# Minibinder design against a Legionellales GIY-YIG domain protein

The binder covered one face of a GIY-YIG domain-containing protein from Legionellales, spanning an exposed helix and a neighbouring patch of strands, loops and a shorter stretch of helix. The starting design was a helical minibinder of 74 residues. Every structure and effect described here was computed, with nothing measured.

Target sequence: MPEYTLYILLCDNQNLYTGITTDLDKRYQQHCNGSAAKYTRSFKPMAILKYWVIGSDRGQAQQLEYQVKKLPRTTKEHIIQHIHSTTELMNYLHHSKKLSGKHH

Starting binder: SAEQFRRIYRQVRDFLARRGISPSPEVLDLIAKRVYAGKDPNYEMPEDLDDDAFDAMSALLGDDMDAFYAAFYP

Folding the sequences together gives this model.
Amino acid sequence: MPEYTLYILLCDNQNLYTGITTDLDKRYQQHCNGSAAKYTRSFKPMAILKYWVIGSDRGQAQQLEYQVKKLPRTTKEHIIQHIHSTTELMNYLHHSKKLSGKHH
Amino acid sequence: SAEQFRRIYRQVRDFLARRGISPSPEVLDLIAKRVYAGKDPNYEMPEDLDDDAFDAMSALLGDDMDAFYAAFYP
């Protein structure tokens, strides 16, 4: 069973790109070579900022990918710096979802 | 299985149609394959196509992406 990794790239336009893959090193090279996502063909990756190994359930990985993709930039920066394990990520996203209606 | 894929294809088509969205058969097939890939561990979807499907979904659905994920990724 392949294992899915959720990852976040820093791109040369300073934006963040979120994806999932079964082989992060290979996928990162594809992003760098312009043979991956349309987005990274236009805005070259500069670094892998973070990754989490999700497991073999592709549907779960796809769901988590969406939850991270839709987060505000500042929240993405928070999870990159402070959320180290996949369990912590899942807990954070569950609690953050409950608090998403809060303003500031 | 082919039967499971056909069911997902119809469900995706119907979901989009209820929102006034009628993509080309090729785009519909692509989106349905992405949903199917999350349910059948033996189906291998190329990661380039996975990304293309996500981009198509995002462009077509916009704010309805949450509803789509609730329906197909419970």

Each round mutated the parent, meaning the best design so far, and was compared with it. Mutations always refer to the binder.

## Contacts along the target's Arg58–Lys70 helix

Round 1, A37E+Y69Q, gave a large predicted loss. Binder Ala37, in helix 2, had rested against target Arg58, and Tyr69, in helix 4, against target Gln63 and Tyr66. The variant could not be placed reliably. Removing the ring or crowding the alanine's site may have been responsible.

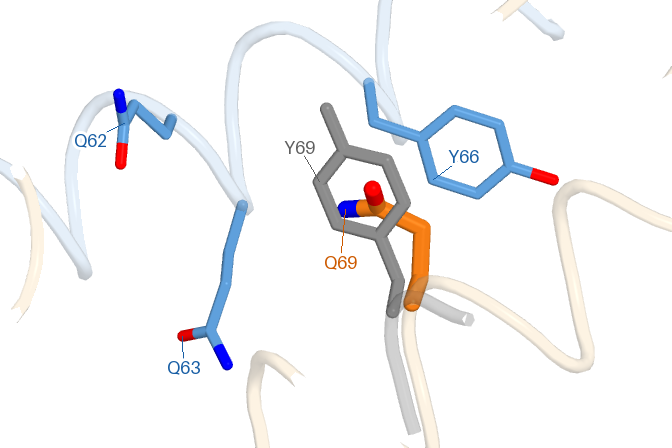
Y69Q beside target Gln62, Gln63 and Tyr66, with the old side chain gray, the new one orange and target residues blue. Only one of the repeated predictions is pictured each time, with dashes for its possible hydrogen bonds; the discussion ignores those that don't recur across predictions.

In round 2, A37L+P41Q+D51W brought a steep predicted loss, and the binding mode became uncertain. Binder Pro41, in a loop, had only grazed the target, but Asp51, in helix 3, had formed a salt bridge with target Arg27. Tryptophan cannot supply that charge, and leucine added bulk where the alanine had met target Arg58.

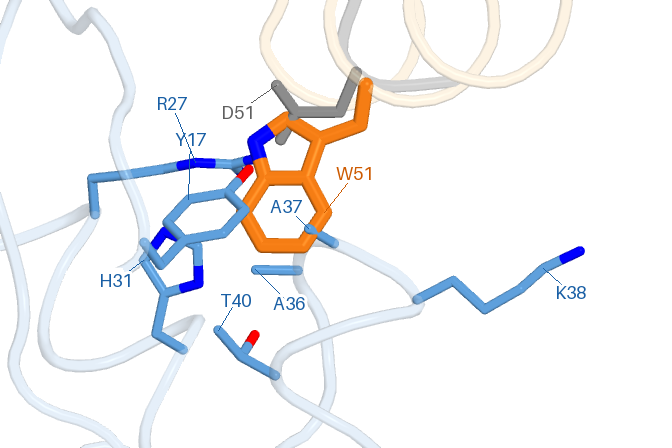
D51W laid onto the parent's pose, near target Tyr17, Arg27 and Ala37.

R34H+F54K produced a predicted gain in round 3. In helix 2, His34 kept the arginine's packing and backbone hydrogen bond with target Gln62 and added another hydrogen bond to it, but lost the salt bridge to target Glu65. In helix 3, Lys54 took over that bridge, giving up the phenylalanine's packing on target Tyr66 and Lys69 and sitting near the latter's like charge. The mutations may have compensated for each other, and both were carried forward.

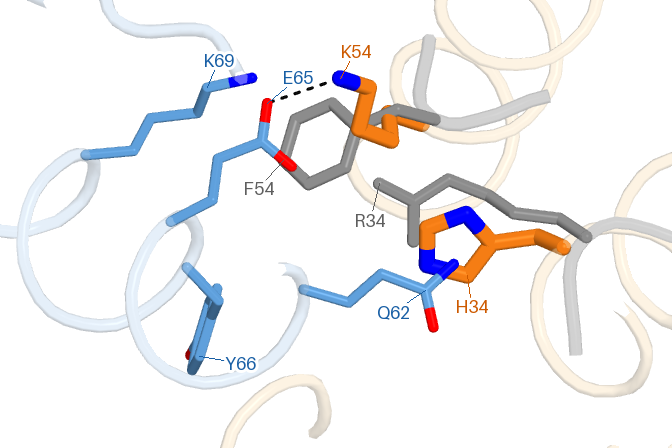
R34H+F54K with target Gln62, Glu65, Tyr66 and Lys69.

Round 4 tried H34T+G38L+Y73N, for a large predicted loss. Binder Thr34 hydrogen-bonded to target Arg58 instead of Gln62, and Leu38 leaned on Arg58 where glycine had hardly made contact. In the binder's terminal loop, Asn73 made hydrogen bonds but lost the tyrosine's packing on target Gly59, Gln62 and Gln63. The weakened hold around Gln62 was a plausible cause.

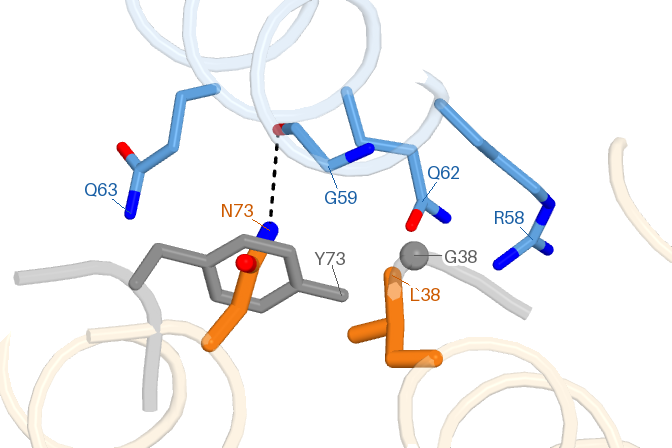
Y73N+G38L with target Arg58, Gly59, Gln62 and Gln63.

## The acidic side chains of helices 3 and 4

A37L+D50N, in round 5, led to a heavy predicted loss and left no dependable model of the complex. Both binder positions had touched target Arg58, Ala37 by packing and Asp50 through a salt bridge. Neutralising the acid while enlarging the alanine probably disturbed the fit around that arginine.

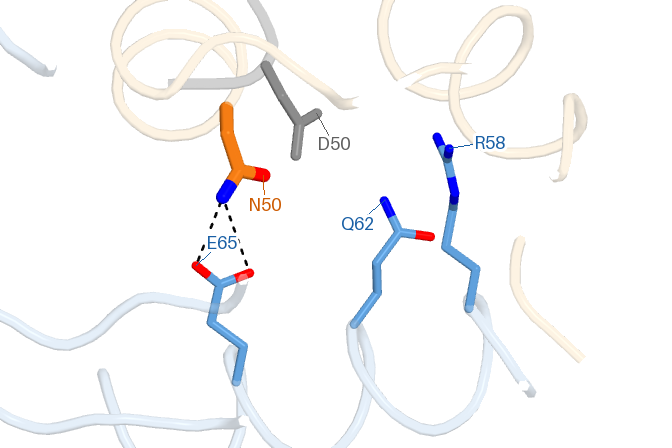
D50N with target Arg58, Gln62 and Glu65.

A large predicted loss followed D51N+Y69P in round 6, with the binder's placement unresolved. Asparagine lacked the charge that had paired binder Asp51 with target Arg27. Proline removed the ring lying on target Tyr66 and may also have distorted helix 4.

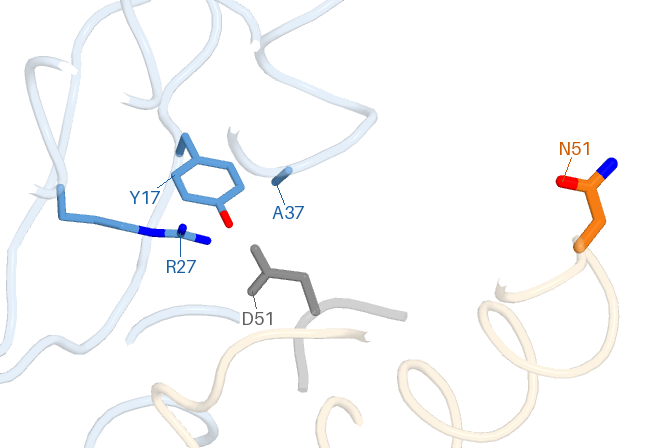
D51N laid onto the parent's pose, with target Tyr17, Arg27 and Ala37.

Round 7 introduced D50M+D66L, and the predicted loss was severe. Binder Asp50 had paired with target Arg58, while Asp66, in helix 4, had paired with target Lys70 and hydrogen-bonded to Tyr66. No convincing complex emerged, perhaps because hydrophobic side chains left both positive charges without these partners.

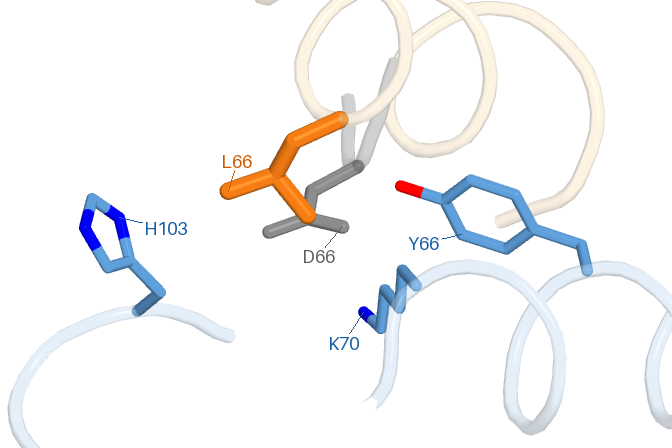
D66L with target Tyr66, Lys70 and His103.

## Helix 3 and the patch around target Ile20 and Arg27

With E47F+K54F, round 8 yielded a predicted gain. Binder Glu47 had hydrogen-bonded to target Thr21 and formed a salt bridge with Arg27. Phe47 instead lay across target Tyr4, Ile20, Thr21 and Arg58, a surface whose nonpolar parts suit an aromatic ring. The restored Phe54 traded the Glu65 bridge for packing on target Tyr66 and Lys69, and the backbone of binder Met45 gained a hydrogen bond to target Arg58. The added packing appeared to outweigh the lost charge pairs, though neither mutation was tested alone. This variant became the parent.

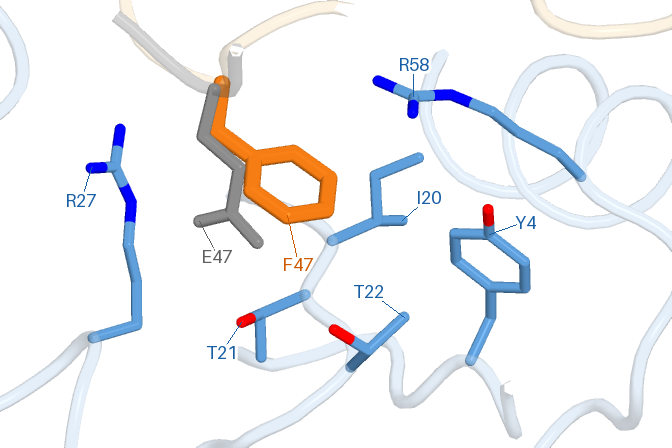
E47F with target Tyr4, Ile20, Thr21, Arg27 and Arg58.

Round 9, G38L+D51T+D52G, ended in a large predicted loss without a trustworthy pose. Binder Asp51 had engaged target Tyr17 and Arg27, and Asp52 had formed a salt bridge with target Lys38. Both charges disappeared, while leucine added bulk close to the target's helix. Any of these could have contributed.

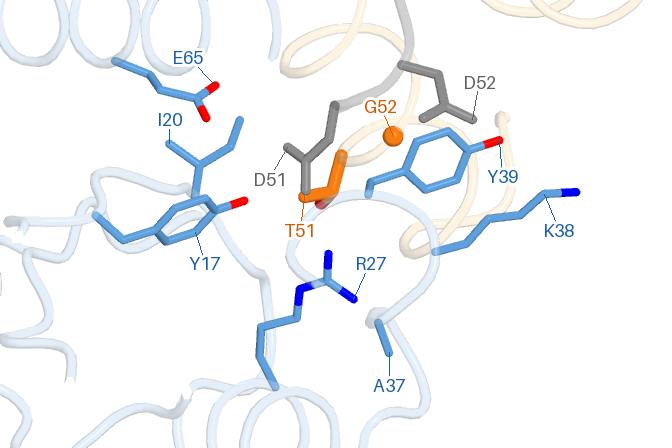
D51T+D52G with target Tyr17, Arg27, Ala37 and Lys38.

F47W+D51E+Y73S caused a large predicted loss in round 10. Binder Trp47 kept the phenylalanine's contacts and also reached target Arg27, and Glu51 kept the aspartate's bonds to target Tyr17 and Arg27. Ser73, however, no longer packed on target Gln62, and the backbone hydrogen bonds from binder Met45 and Pro74 vanished. The lost tyrosine was one suspect, although the larger side chains may also have shifted the binder.

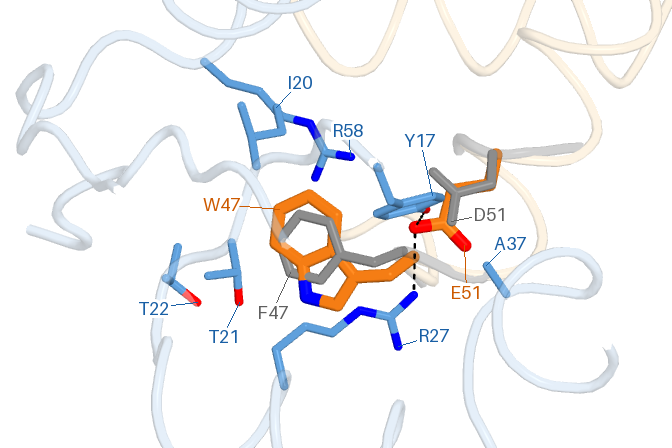
F47W+D51E with target Tyr17, Ile20, Thr21, Arg27 and Arg58.

In round 11, D48E+F54V registered a sharp predicted loss. Binder Glu48 still touched target Ala36 but lost the aspartate's salt bridge to Arg27. Val54 reached target Lys69 but no longer Tyr66, and binder Pro74 lost contacts with target Gly59 and Gln63. New contacts at binder His34 and Phe47 apparently did not compensate.

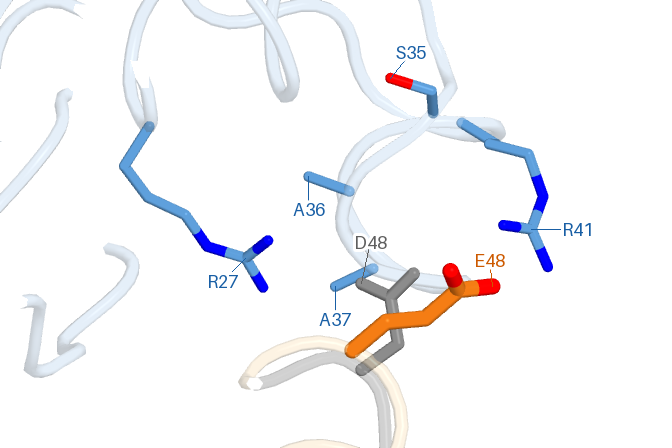
D48E with target Arg27, Ser35, Ala36 and Ala37.

Round 12 paired G38D+F47V and incurred a large predicted loss, with no well-defined binding mode. Valine was probably too short to cover the target surface from Tyr4 to Arg58 as binder Phe47 had. Aspartate also put bulk and negative charge where binder Gly38 had skimmed target Asp57 and Gly59.

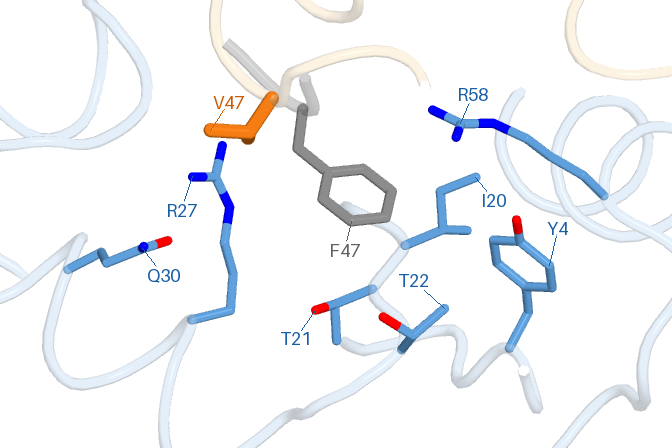
F47V laid onto the parent's pose, with target Tyr4, Ile20, Thr21 and Arg58.

The predicted loss from F47L+D66V+Y73M in round 13 was also large. It removed the binder's rings from target Ile20 and Gln62, along with the salt bridge to target Lys70. The complex could not be modelled with confidence, and the share of each mutation remained unknown.

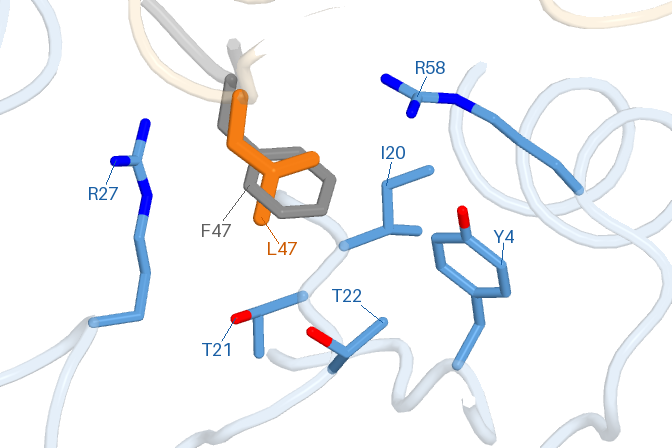
F47L with target Tyr4, Ile20, Thr21 and Arg58.

## Helix 2, the terminal loop and the target's Ser35 loop

H34R+D48T+A59E delivered a predicted gain in round 14. Binder Arg34 recovered the salt bridge to target Glu65 while still holding Gln62. Thr48 replaced the aspartate's salt bridge with hydrogen bonds to target Arg27 and the Ser35 backbone, so a neutral polar group seemed adequate there. Binder position 59, in helix 3, made no lasting contact before or after, so contacts could not explain any role it had. Binder Gly38 also gained a backbone-to-backbone hydrogen bond with target Gly59, and Asp50 a hydrogen bond to target Gln62. All three mutations were kept.

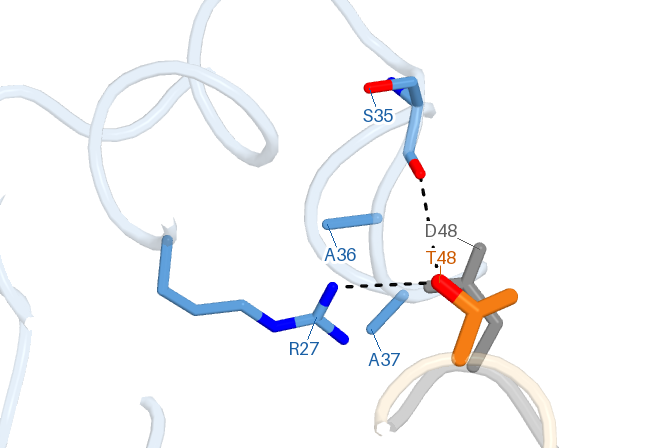
D48T with target Arg27, Ser35, Ala36 and Ala37.

Round 15 tested Y73I+P74G, a large predicted loss. Binder Ile73 kept packing on target Gln62 and the backbone bond to Gln63, but lost the tyrosine's hydrogen bond to Gln62 and its packing on Gly59 and Gln63. Position 74 made only glancing contact either way. The new bonds at binder Gly38 and Asp50 also disappeared, suggesting that the disturbance spread beyond the loop.

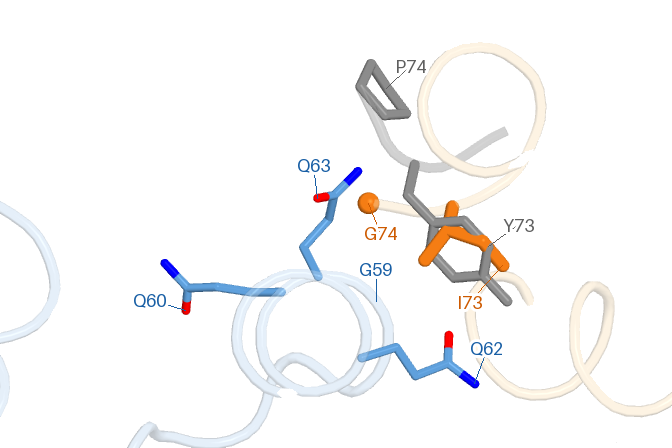
Y73I+P74G with target Gly59, Gln60, Gln62 and Gln63.

For R34F+G38F, round 16 returned a large predicted loss. Binder Phe34 held target Gln62 but could not pair with Glu65. Phe38 packed on target Arg58 and Gly59 at the expense of the glycine's backbone hydrogen bond. Binder Phe47 lost touch with target Arg58 and Asp50 with Gln62, as though the added bulk had displaced the binder.

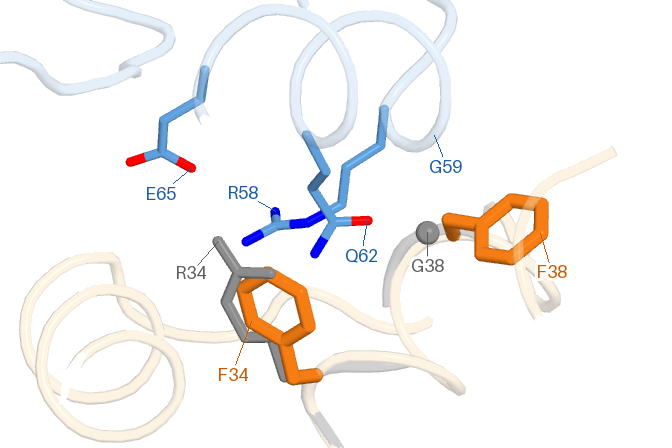
G38F+R34F with target Arg58, Gly59, Gln62 and Glu65.

## What the predictions favor on this surface

The round 14 design was the best overall, with a confidently modelled interface and a large predicted gain over the start. Its net mutations were E47F+D48T+A59E, since positions 34 and 54 had reverted.

Final binder: SAEQFRRIYRQVRDFLARRGISPSPEVLDLIAKRVYAGKDPNYEMPFTLDDDAFDAMSELLGDDMDAFYAAFYP

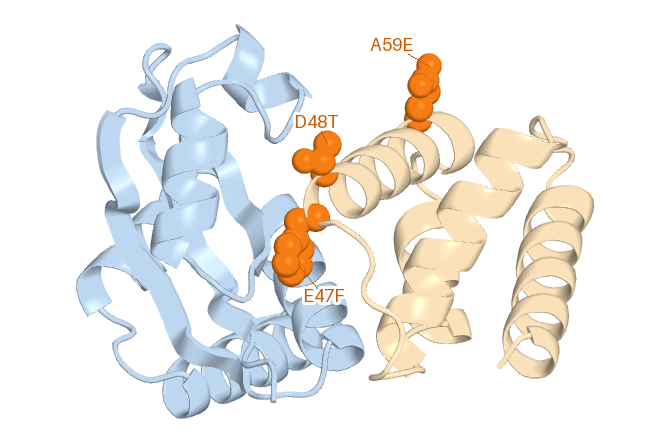
The final complex, with the target pale blue, the binder pale orange and side chains that differ from the start as orange spheres.

Because mutations always came in groups, these preferences are inferences. The predictions favor aromatic rings at four binder positions: Phe47 over target Tyr4, Ile20 and Thr21, Phe54 and Tyr69 against target Tyr66, and Tyr73 across target Gly59, Gln62 and Gln63. They favor aspartates at binder positions 50, 51, 52 and 66, facing target Arg58, Arg27, Lys38 and Lys70 respectively, while neutral, hydrogen-bonding threonine served at position 48. Each improved design also offered target Glu65 a positive charge or added aromatic packing, and the best did both, using Arg34.

The changes to avoid, on these predictions, are bulk at binder Ala37 and Gly38, removal of those aspartates' charges, and smaller side chains in place of Phe47, Tyr69 or Tyr73.